Researcher: The target is an NADPH-dependent FMN reductase-like domain-containing protein from Ochrophyta.

Target sequence: MMTSSLRALNRVRCMSTAAANLRDPVIGVISGSARSGSFNTTLAKAAGKMAEAKGATTMLINLGFDYALPLYSQDLEVDFPAAAVELKAKLASCDAWIIAGPEYNGFATPLLVNAITWSSRGDPPGEMYATFKGKTAAVIATSPGGLGGMRALNSYKELLMNLGTTCLPLSVAVGGAMKAFKEDGSLADSKMAGMLDGLITQLVHVARSEANREVACEILSTLKKAATAGEYGAVTAAT

Starting minibinder: MKELLPAVVIVVEYQRDDPEAIEALHTVLTKAGMSPDDAHDFLTEMIDAFDDGDDERVEELVEKYS

Computed backbone of the complex, before any changes:
């Protein structure tokens, strides 16, 4: 939801025709569960709704259902599976990610590790890890136990860090998952909801900056051309 | 100036940490008729407003120099 201060900034932006090229950030909301009715999918969706309330567009990436990925093997790179190509492109299209990562055996799940591994492959020489480098992620978890999947969070952060992704430092692990969600899917505990809201606020801020960096560069180029041509009264995207 | 300043503000918002971008904006503003001192003051105050998160000050500055 916009603050009164943000409304003032939007009024200034609307005075410029160049503002038409500014866009809302796109945040990929990644569920790492293969199970229908997963609490981690519910948590991912709750975080996504928080991001939408802050002006982001979200895209659900449901790894357990949307992508039939084989187990990664370097031998399969001679003919990349279509699902791996599609997932990689989807991840690359996002300005940032929310990743709800379930815990198995105190560690990252096979599903998420496999999906990330596939998405880290196939870059041209000199562009290794292009999908992941410079991206920012928020990693969250929930589980029935009191620790809420906290033990797995560091394994996801380590994996992403090795690929050049920045993981926001605040850890949100929601314990007692069977009672943690209201009927509408939101978190029942106000303290946990506040912690998640703070994490998502930080993520949306970073995503917005990334989404509009190229537009700002293009606006500057247009202004420089107008100044050179002496056509200051019509700062427009002339063709 | 009325259409120019909002576009300049968008560039400041996202590129204020790039000295080359700010120098280019100063040139844009002076070629559009703003005095070099006013262009410097506008850009400096706008950068400070964004660093402080003071979006209402951003609007005030646009009105002041329009």
């Amino acid at each position: 939801m916009m603050t009164s201060s943000l409304r003032a900034l939007n009024r200034v932006r609307c005075m410029s025709t160049a503002a038409a090229n500014l866009r809302d950030p796109v945040i990929g909301v990644i569920s790492g569960s293969a199970r229908s009715g997963s609490f981690n999918t519910t948590l991912a969706k709750a975080a996504g709704k928080m991001a939408e309330a802050k002006g982001a567009t979200t895209m659900l990436i449901n790894l357990g259902f949307d992508y039939a990925l084989p187990l990664y093997s370097q031998d399969l790179e001679v003919d990349f599976p279509a699902a791996a190509v599609e997932l990689k492109a989807k991840l690359a299209s996002c300005d940032a990610w929310i990743i709800a990562g379930p815990e198995y055996n105190g560690f990252a799940t096979p599903l998420l590790v496999n999906a990330i591994t596939w998405s880290s492959r196939g870059d041209p020489p000199g562009e290794m890890y292009a999908t992941f480098k410079g991206k920012t992620a928020a990693v969250i978890a929930t589980s029935p136990g009191g620790l809420g999947g906290m033990r797995a969070l560091n394994s996801y952060k380590e994996l992403l860090m090795n690929l050049g992704t920045t993981c926001l430092p605040l850890s949100v692990a929601v314990g007692g998952a069977m009672k943690a969600f209201k009927e509408d899917g939101s978190l029942a505990d106000s303290k946990m909801a506040g912690m998640l809201d703070g994490l998502i606020t930080q993520l949306v801020h970073v995503a917005r900056s990334e989404a509009n960096r190229e537009v700002a560069c293009e606006i500057l180029s247009t202004l420089k051309k107008a100044a050179t041509a002496g056509e200051y009264g019509a700062v427009t995207a002339a063709t | 100036m009325k259409e120019l300043l909002p576009a300049v503000v968008i560039v400041v918002e996202y590129q204020r940490d790039d000295p080359e971008a700010i120098e280019a904006l100063h040139t844009v503003l002076t070629k559009a008729g703003m005095s070099p001192d006013d262009a410097h003051d506008f850009l400096t105050e706008m950068i400070d407003a964004f660093d402080d998160g003071d979006d209402e000050r951003v609007e005030e500055l646009v009105e002041k120099y329009s």

Modeller: Every structure and outcome here is a computer prediction, and none has been measured in a lab.

Researcher: Does A24K+E59I improve the binder's affinity for the target?

Modeller: No, predicted affinity drops sharply. The binder's Ala24, in helix 2, sat against the target's Lys224, while Glu59, in helix 4, touched target Ala8 and Val12 and formed a salt bridge with Arg11. The variant has no reliable binding position. Lysine beside lysine could repel, and isoleucine cannot form a salt bridge, but the two effects cannot be separated.

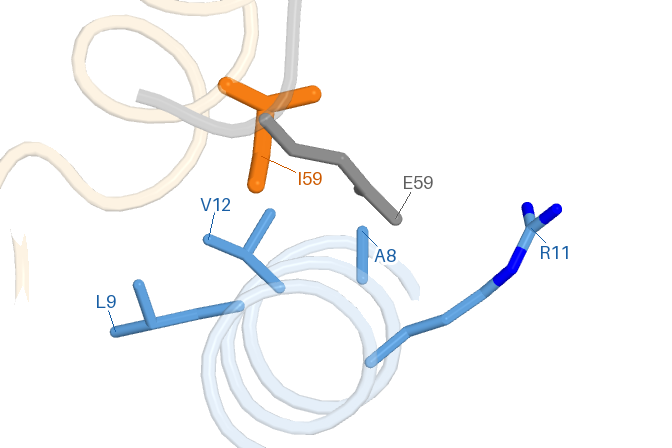
E59I beside target Ala8, Arg11 and Val12, with the old side chain gray, the new one orange and target residues blue. These views use one predicted model apiece and draw its polar contacts as dashes; the text counts only contacts that most of the models share.

Researcher: How does V8I+A21W compare with the incumbent, still the starting design?

Modeller: It falls far short in predicted affinity. Binder Val8 in helix 1 only grazed target Leu223, as Ala21 in helix 2 did target Leu220. The variant cannot be placed with confidence. Tryptophan may be too bulky there, though either mutation could be responsible.

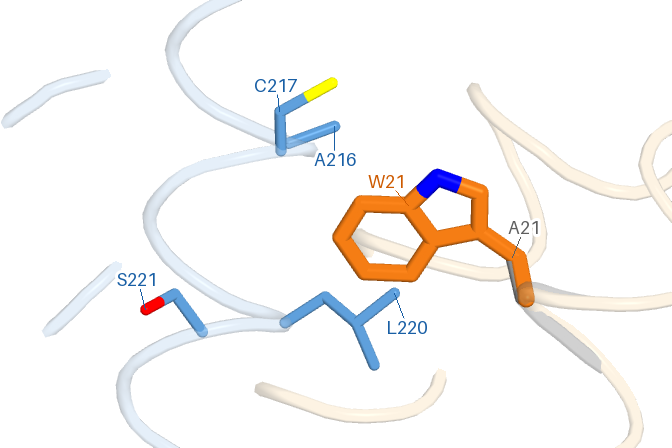
A21W laid onto the earlier design's pose, near target Cys217, Leu220 and Ser221.

Researcher: Where does K2N stand relative to the incumbent?

Modeller: Level in predicted binding. Both lysine and asparagine, in the binder's opening loop, just brush target Met15, so the charge seems unimportant. Binder Ala32 gains a backbone hydrogen bond to target Tyr232 without clear benefit, and Lys2 stays.

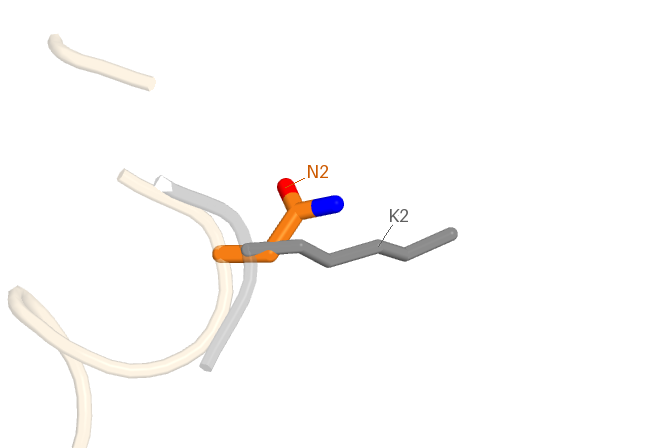
K2N, with no target residue close enough to be drawn.

Researcher: Does L4M+I10E make this a weaker binder?

Modeller: Yes, it is predicted to be much weaker. In binder helix 1, Leu4 lightly touched target Leu223 and Val235, while Ile10 nestled against Ala19, Leu22 and Ile219. No dependable arrangement emerges for the variant. Burying a charge among those hydrophobic residues is the likelier problem, although I10E is not tested alone.

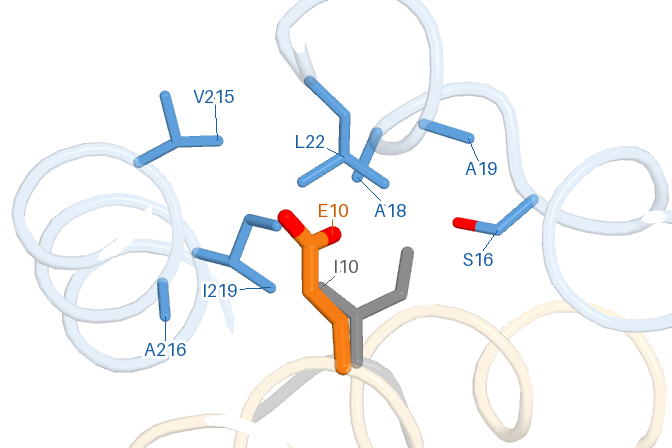
I10E laid onto the earlier design's pose, near target Ala19, Leu22 and Ile219.

Researcher: Does E3S+Q15L improve affinity?

Modeller: Yes, predicted affinity improves, making this the incumbent. Binder Glu3 had no consistent partner, whereas Ser3 meets target Thr236. In helix 1, Leu15 keeps glutamine's contacts with target Ala216 and Cys217 and adds Arg213. That arginine also gains a backbone hydrogen bond with binder Tyr14 and a salt bridge with Asp17. Leucine plausibly suits this largely nonpolar patch, but the credit belongs to the pair.

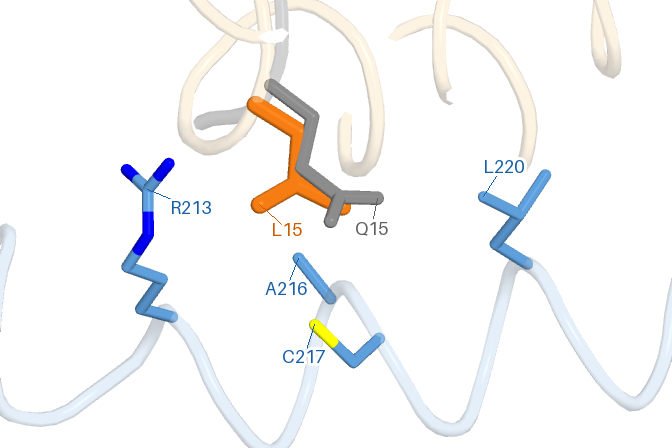
Q15L beside target Arg213, Ala216 and Cys217.

Researcher: How does E59D compare with the new incumbent?

Modeller: It matches closely in predicted affinity, so Glu59 stays. The shorter aspartate loses the salt bridge to target Arg11 and the contacts with Ala8 and Val12. The binder also shifts, and its Pro6 and Val9 lose contacts. Apparently that salt bridge is dispensable.

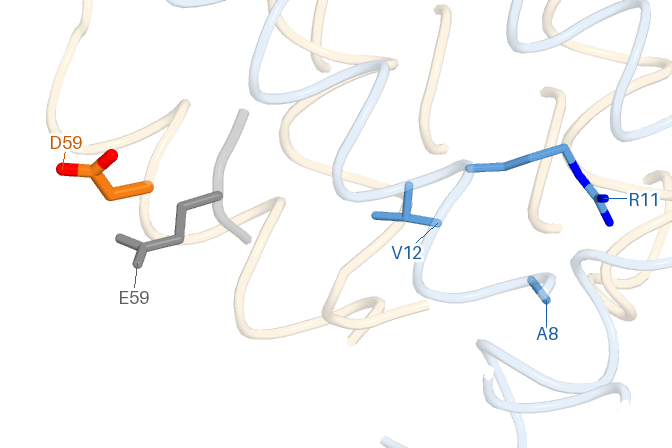
E59D near target Ala8, Arg11 and Val12.

Researcher: Where does E13W+Y14F stand?

Modeller: Ahead in predicted binding, and both mutations carry forward. Binder Glu13 formed a salt bridge with target Arg13; tryptophan instead lies against Leu9 and His205. Phe14 retains tyrosine's contacts with target Ser209, Asn212 and Ala216, plus the backbone bond to Arg213, and adds Leu9, Leu22 and Arg208. Binder Phe50 and Asp55 lose touch with target Leu9. A more hydrophobic end to helix 1 may cover this surface better, though neither mutation is isolated.

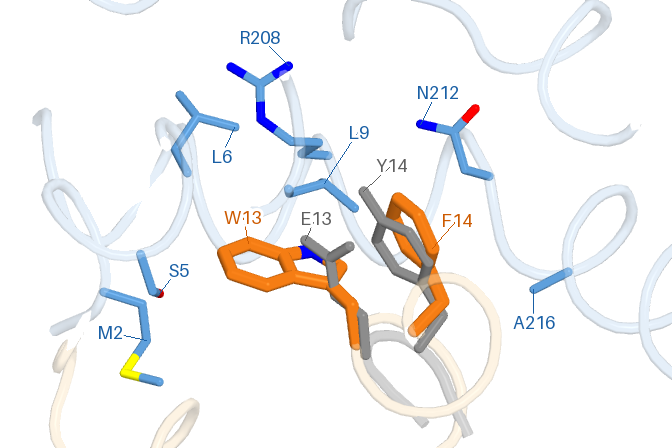
E13W+Y14F among target Leu9, Arg208, Asn212 and Ala216.

Researcher: Does F14I weaken binding?

Modeller: No, it is predicted to strengthen it, and becomes the incumbent. Isoleucine keeps target Arg208, Asn212 and Ala216 but gives up Leu9 and Leu22, and its backbone hydrogen bond moves from Arg213 to Ser209. Binder Arg16 now hydrogen-bonds to target His205. The compact, branched side chain may let the helix settle more comfortably, even while touching less itself.

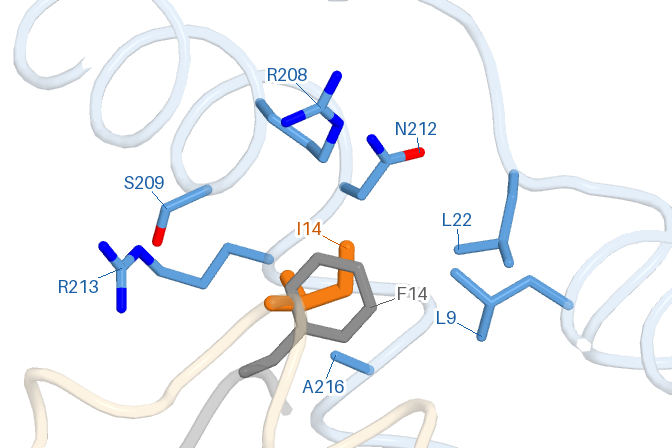
F14I beside target Arg208, Ser209, Asn212 and Ala216.

Researcher: Does I14R improve affinity?

Modeller: No, predicted affinity falls steeply, and the variant has no trustworthy placement. Arginine puts a long, positive side chain where isoleucine fitted against target Arg208, Asn212 and Ala216, with Arg213 nearby. Repulsion and the cost of burying a charge are plausible causes, since uncharged tyrosine, phenylalanine and isoleucine are all accommodated.

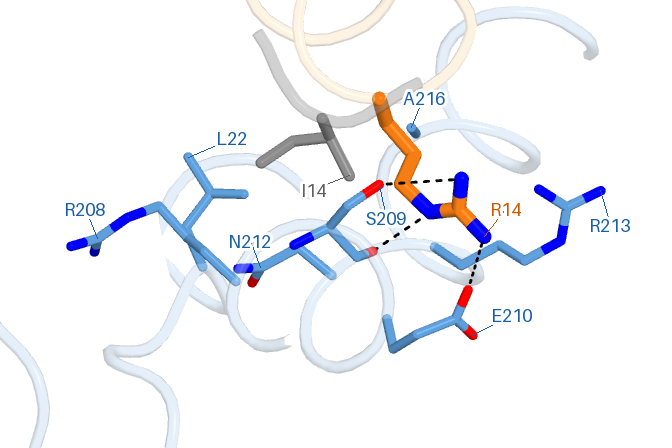
I14R near target Arg208, Asn212, Arg213 and Ala216.

Researcher: How does V28W+A32W compare with the incumbent?

Modeller: It falls well short in predicted affinity. In binder helix 2, Val28 rested on target Leu223, Lys224 and Ala227; Trp28 loses Leu223. Trp32 reaches Leu223 and Ala227 and still touches Tyr232, but loses alanine's backbone hydrogen bond to it. Binder Ala24 also parts from target Leu220. Together, the large rings may prop the helices apart.

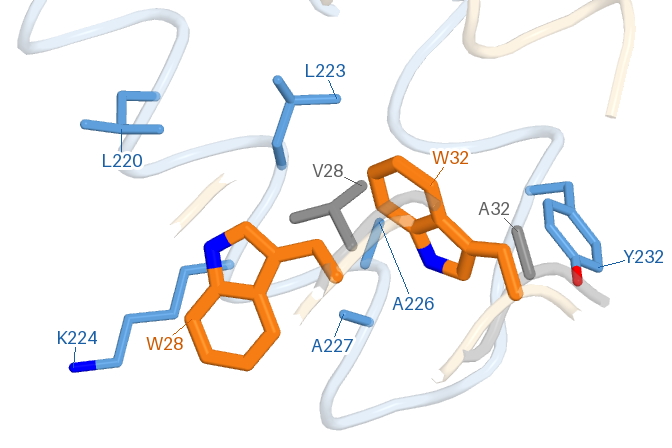
V28W+A32W beside target Leu223, Lys224, Ala227 and Tyr232.

Researcher: Where does W13Y+D17S stand?

Modeller: Level in predicted binding, so the incumbent stays. Binder Trp13 by now lies against target Leu9 and Arg208; tyrosine does likewise and adds a hydrogen bond to Arg208. In the following loop, Ser17 preserves aspartate's hydrogen bond to target His205. Each replacement seems able to do its predecessor's job.

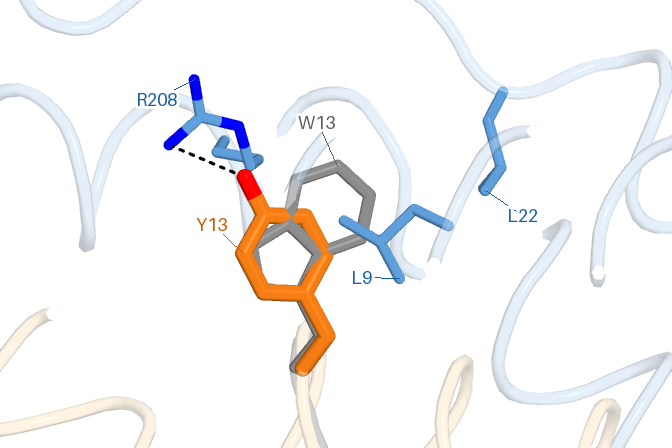
W13Y beside target Leu9, Leu22 and Arg208.

Researcher: Does K31S+E59N make it a weaker binder?

Modeller: No, predicted binding is essentially unchanged, and neither is kept. Binder Lys31, in helix 2, leaned on target Ala227 and made a backbone hydrogen bond to Tyr232; serine only skims them. Asn59 exchanges glutamate's current contacts, target Ser4 and Ala8, for a hydrogen bond to Arg11. Either these contacts matter little or the changes offset each other.

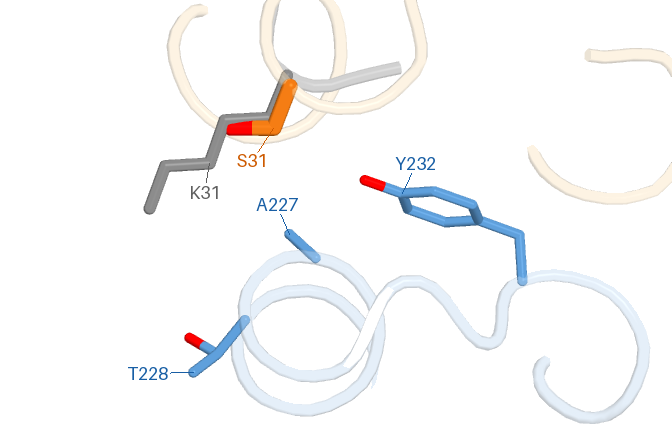
K31S near target Ala227, Thr228 and Tyr232.

Researcher: Does D55T improve affinity?

Modeller: No, predicted affinity holds steady, and Asp55 remains. In binder helix 4, aspartate hydrogen-bonded to target Thr3 and Ser5. Threonine, which carries a methyl group, touches Ala8 and Leu9 instead. It looks like an even trade of polar for nonpolar contact.

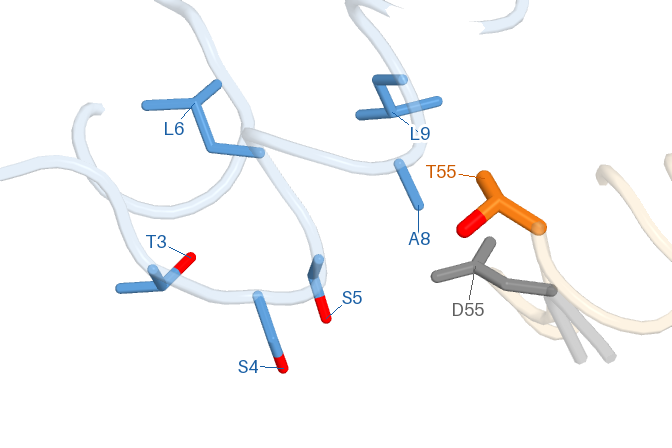
D55T among target Thr3, Ser5, Ala8 and Leu9.

Researcher: How does F50M+E59G compare?

Modeller: It closely matches the incumbent's predicted affinity and is not adopted. Binder Phe50, in helix 3, only brushed target Ser5 and Leu9, and methionine just brushes Leu9. Gly59 loses target Ser4 and Ala8, while binder Trp13 picks up target Leu6. With aspartate, asparagine and glycine all tolerated at 59, the loss of its salt bridge is a poor explanation for the first round. That suggests A24K, or something particular to isoleucine.

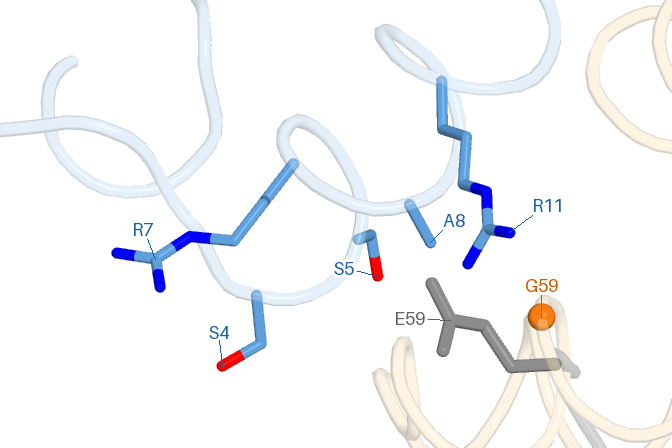
E59G near target Ser4, Ala8 and Arg11.

Researcher: Where does K31Q stand?

Modeller: Level in predicted binding, so Lys31 stays. Glutamine is long enough to keep the contact with target Ala227, though the backbone hydrogen bond to Tyr232 disappears. Neither that bond nor the positive charge appears essential.

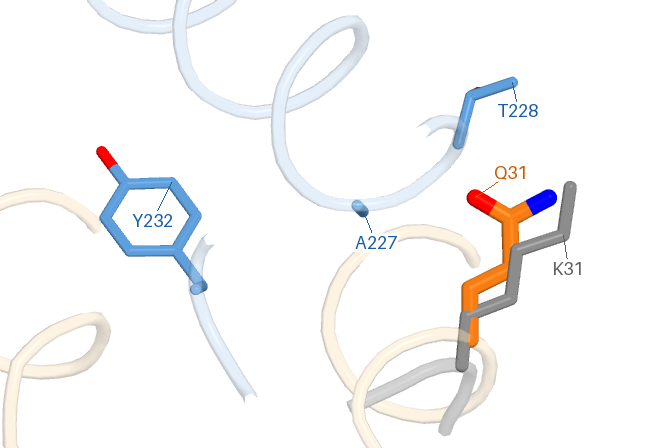
K31Q beside target Ala227, Thr228 and Tyr232.

Researcher: Does A7D+V28I weaken binding?

Modeller: No, predicted binding is about the same, and the incumbent holds. Binder Ile28 keeps valine's partners, target Leu223, Lys224 and Ala227. In helix 1, Asp7 retains alanine's contact with target Leu223 and adds Ile219. The contacts don't explain why a charge is tolerated there, though new ones from binder Met1 and Lys2 to target Gly233 might compensate.

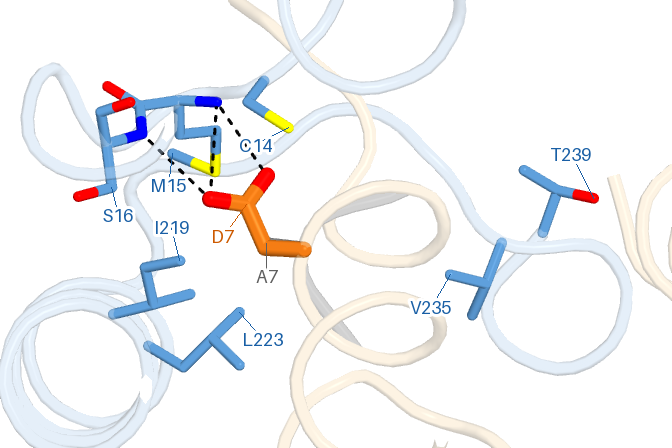
A7D near target Met15, Ile219, Leu223 and Val235.

Researcher: Does A21V improve affinity?

Modeller: No, predicted affinity is steady, so Ala21 stays. Valine turns the binder's glancing contact with target Leu220 into a fuller one. A little extra bulk apparently fits here without adding much.

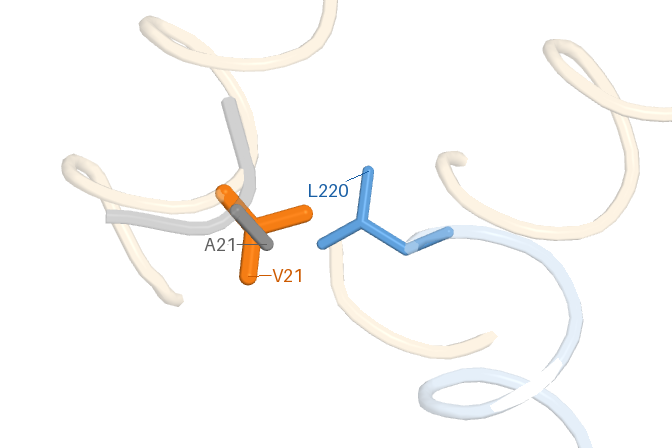
A21V beside target Leu220.

Researcher: Which design is best overall?

Modeller: The incumbent from the F14I round, carrying E3S+E13W+Y14I+Q15L relative to the start. It is predicted to bind far better than the starting design, with a confidently modelled interface.

Final sequence: MKSLLPAVVIVVWILRDDPEAIEALHTVLTKAGMSPDDAHDFLTEMIDAFDDGDDERVEELVEKYS

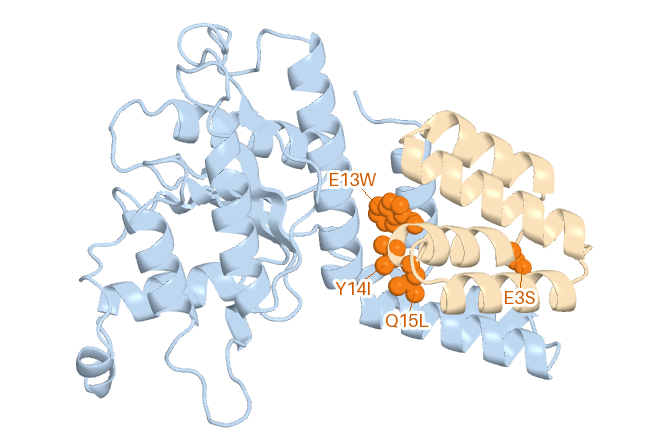
The whole final complex, with the target pale blue, the binder pale orange and the side chains that differ from the start as orange spheres.

Researcher: What does this target want from a binder?

Modeller: The predictions favor a mostly hydrophobic face on binder helix 1. That means an aromatic at 13 against target Leu9 and Arg208, isoleucine at 14 against Arg208, Asn212 and Ala216, and leucine at 15 against Arg213 and Ala216. Only the isoleucine's benefit is shown by a single mutation. Alongside these, binder Ile10 meets target Val12 and Leu22, and Val11 covers Ile219 and Leu220, while polar loop residues at 16 and 17 hydrogen-bond to target His205.

On helix 2, they favor small or medium nonpolar side chains at 24, 25, 28 and 32, following the target from Leu220 to Tyr232. Binder positions 2, 31, 50, 55 and 59 look more forgiving, and an added hydrogen bond is no guarantee of a gain.

The clearest thing to avoid is arginine at binder position 14. Glutamate at 10, lysine at 24 and tryptophan at 21, 28 or 32 are also suspect, although each appears only in a double mutant.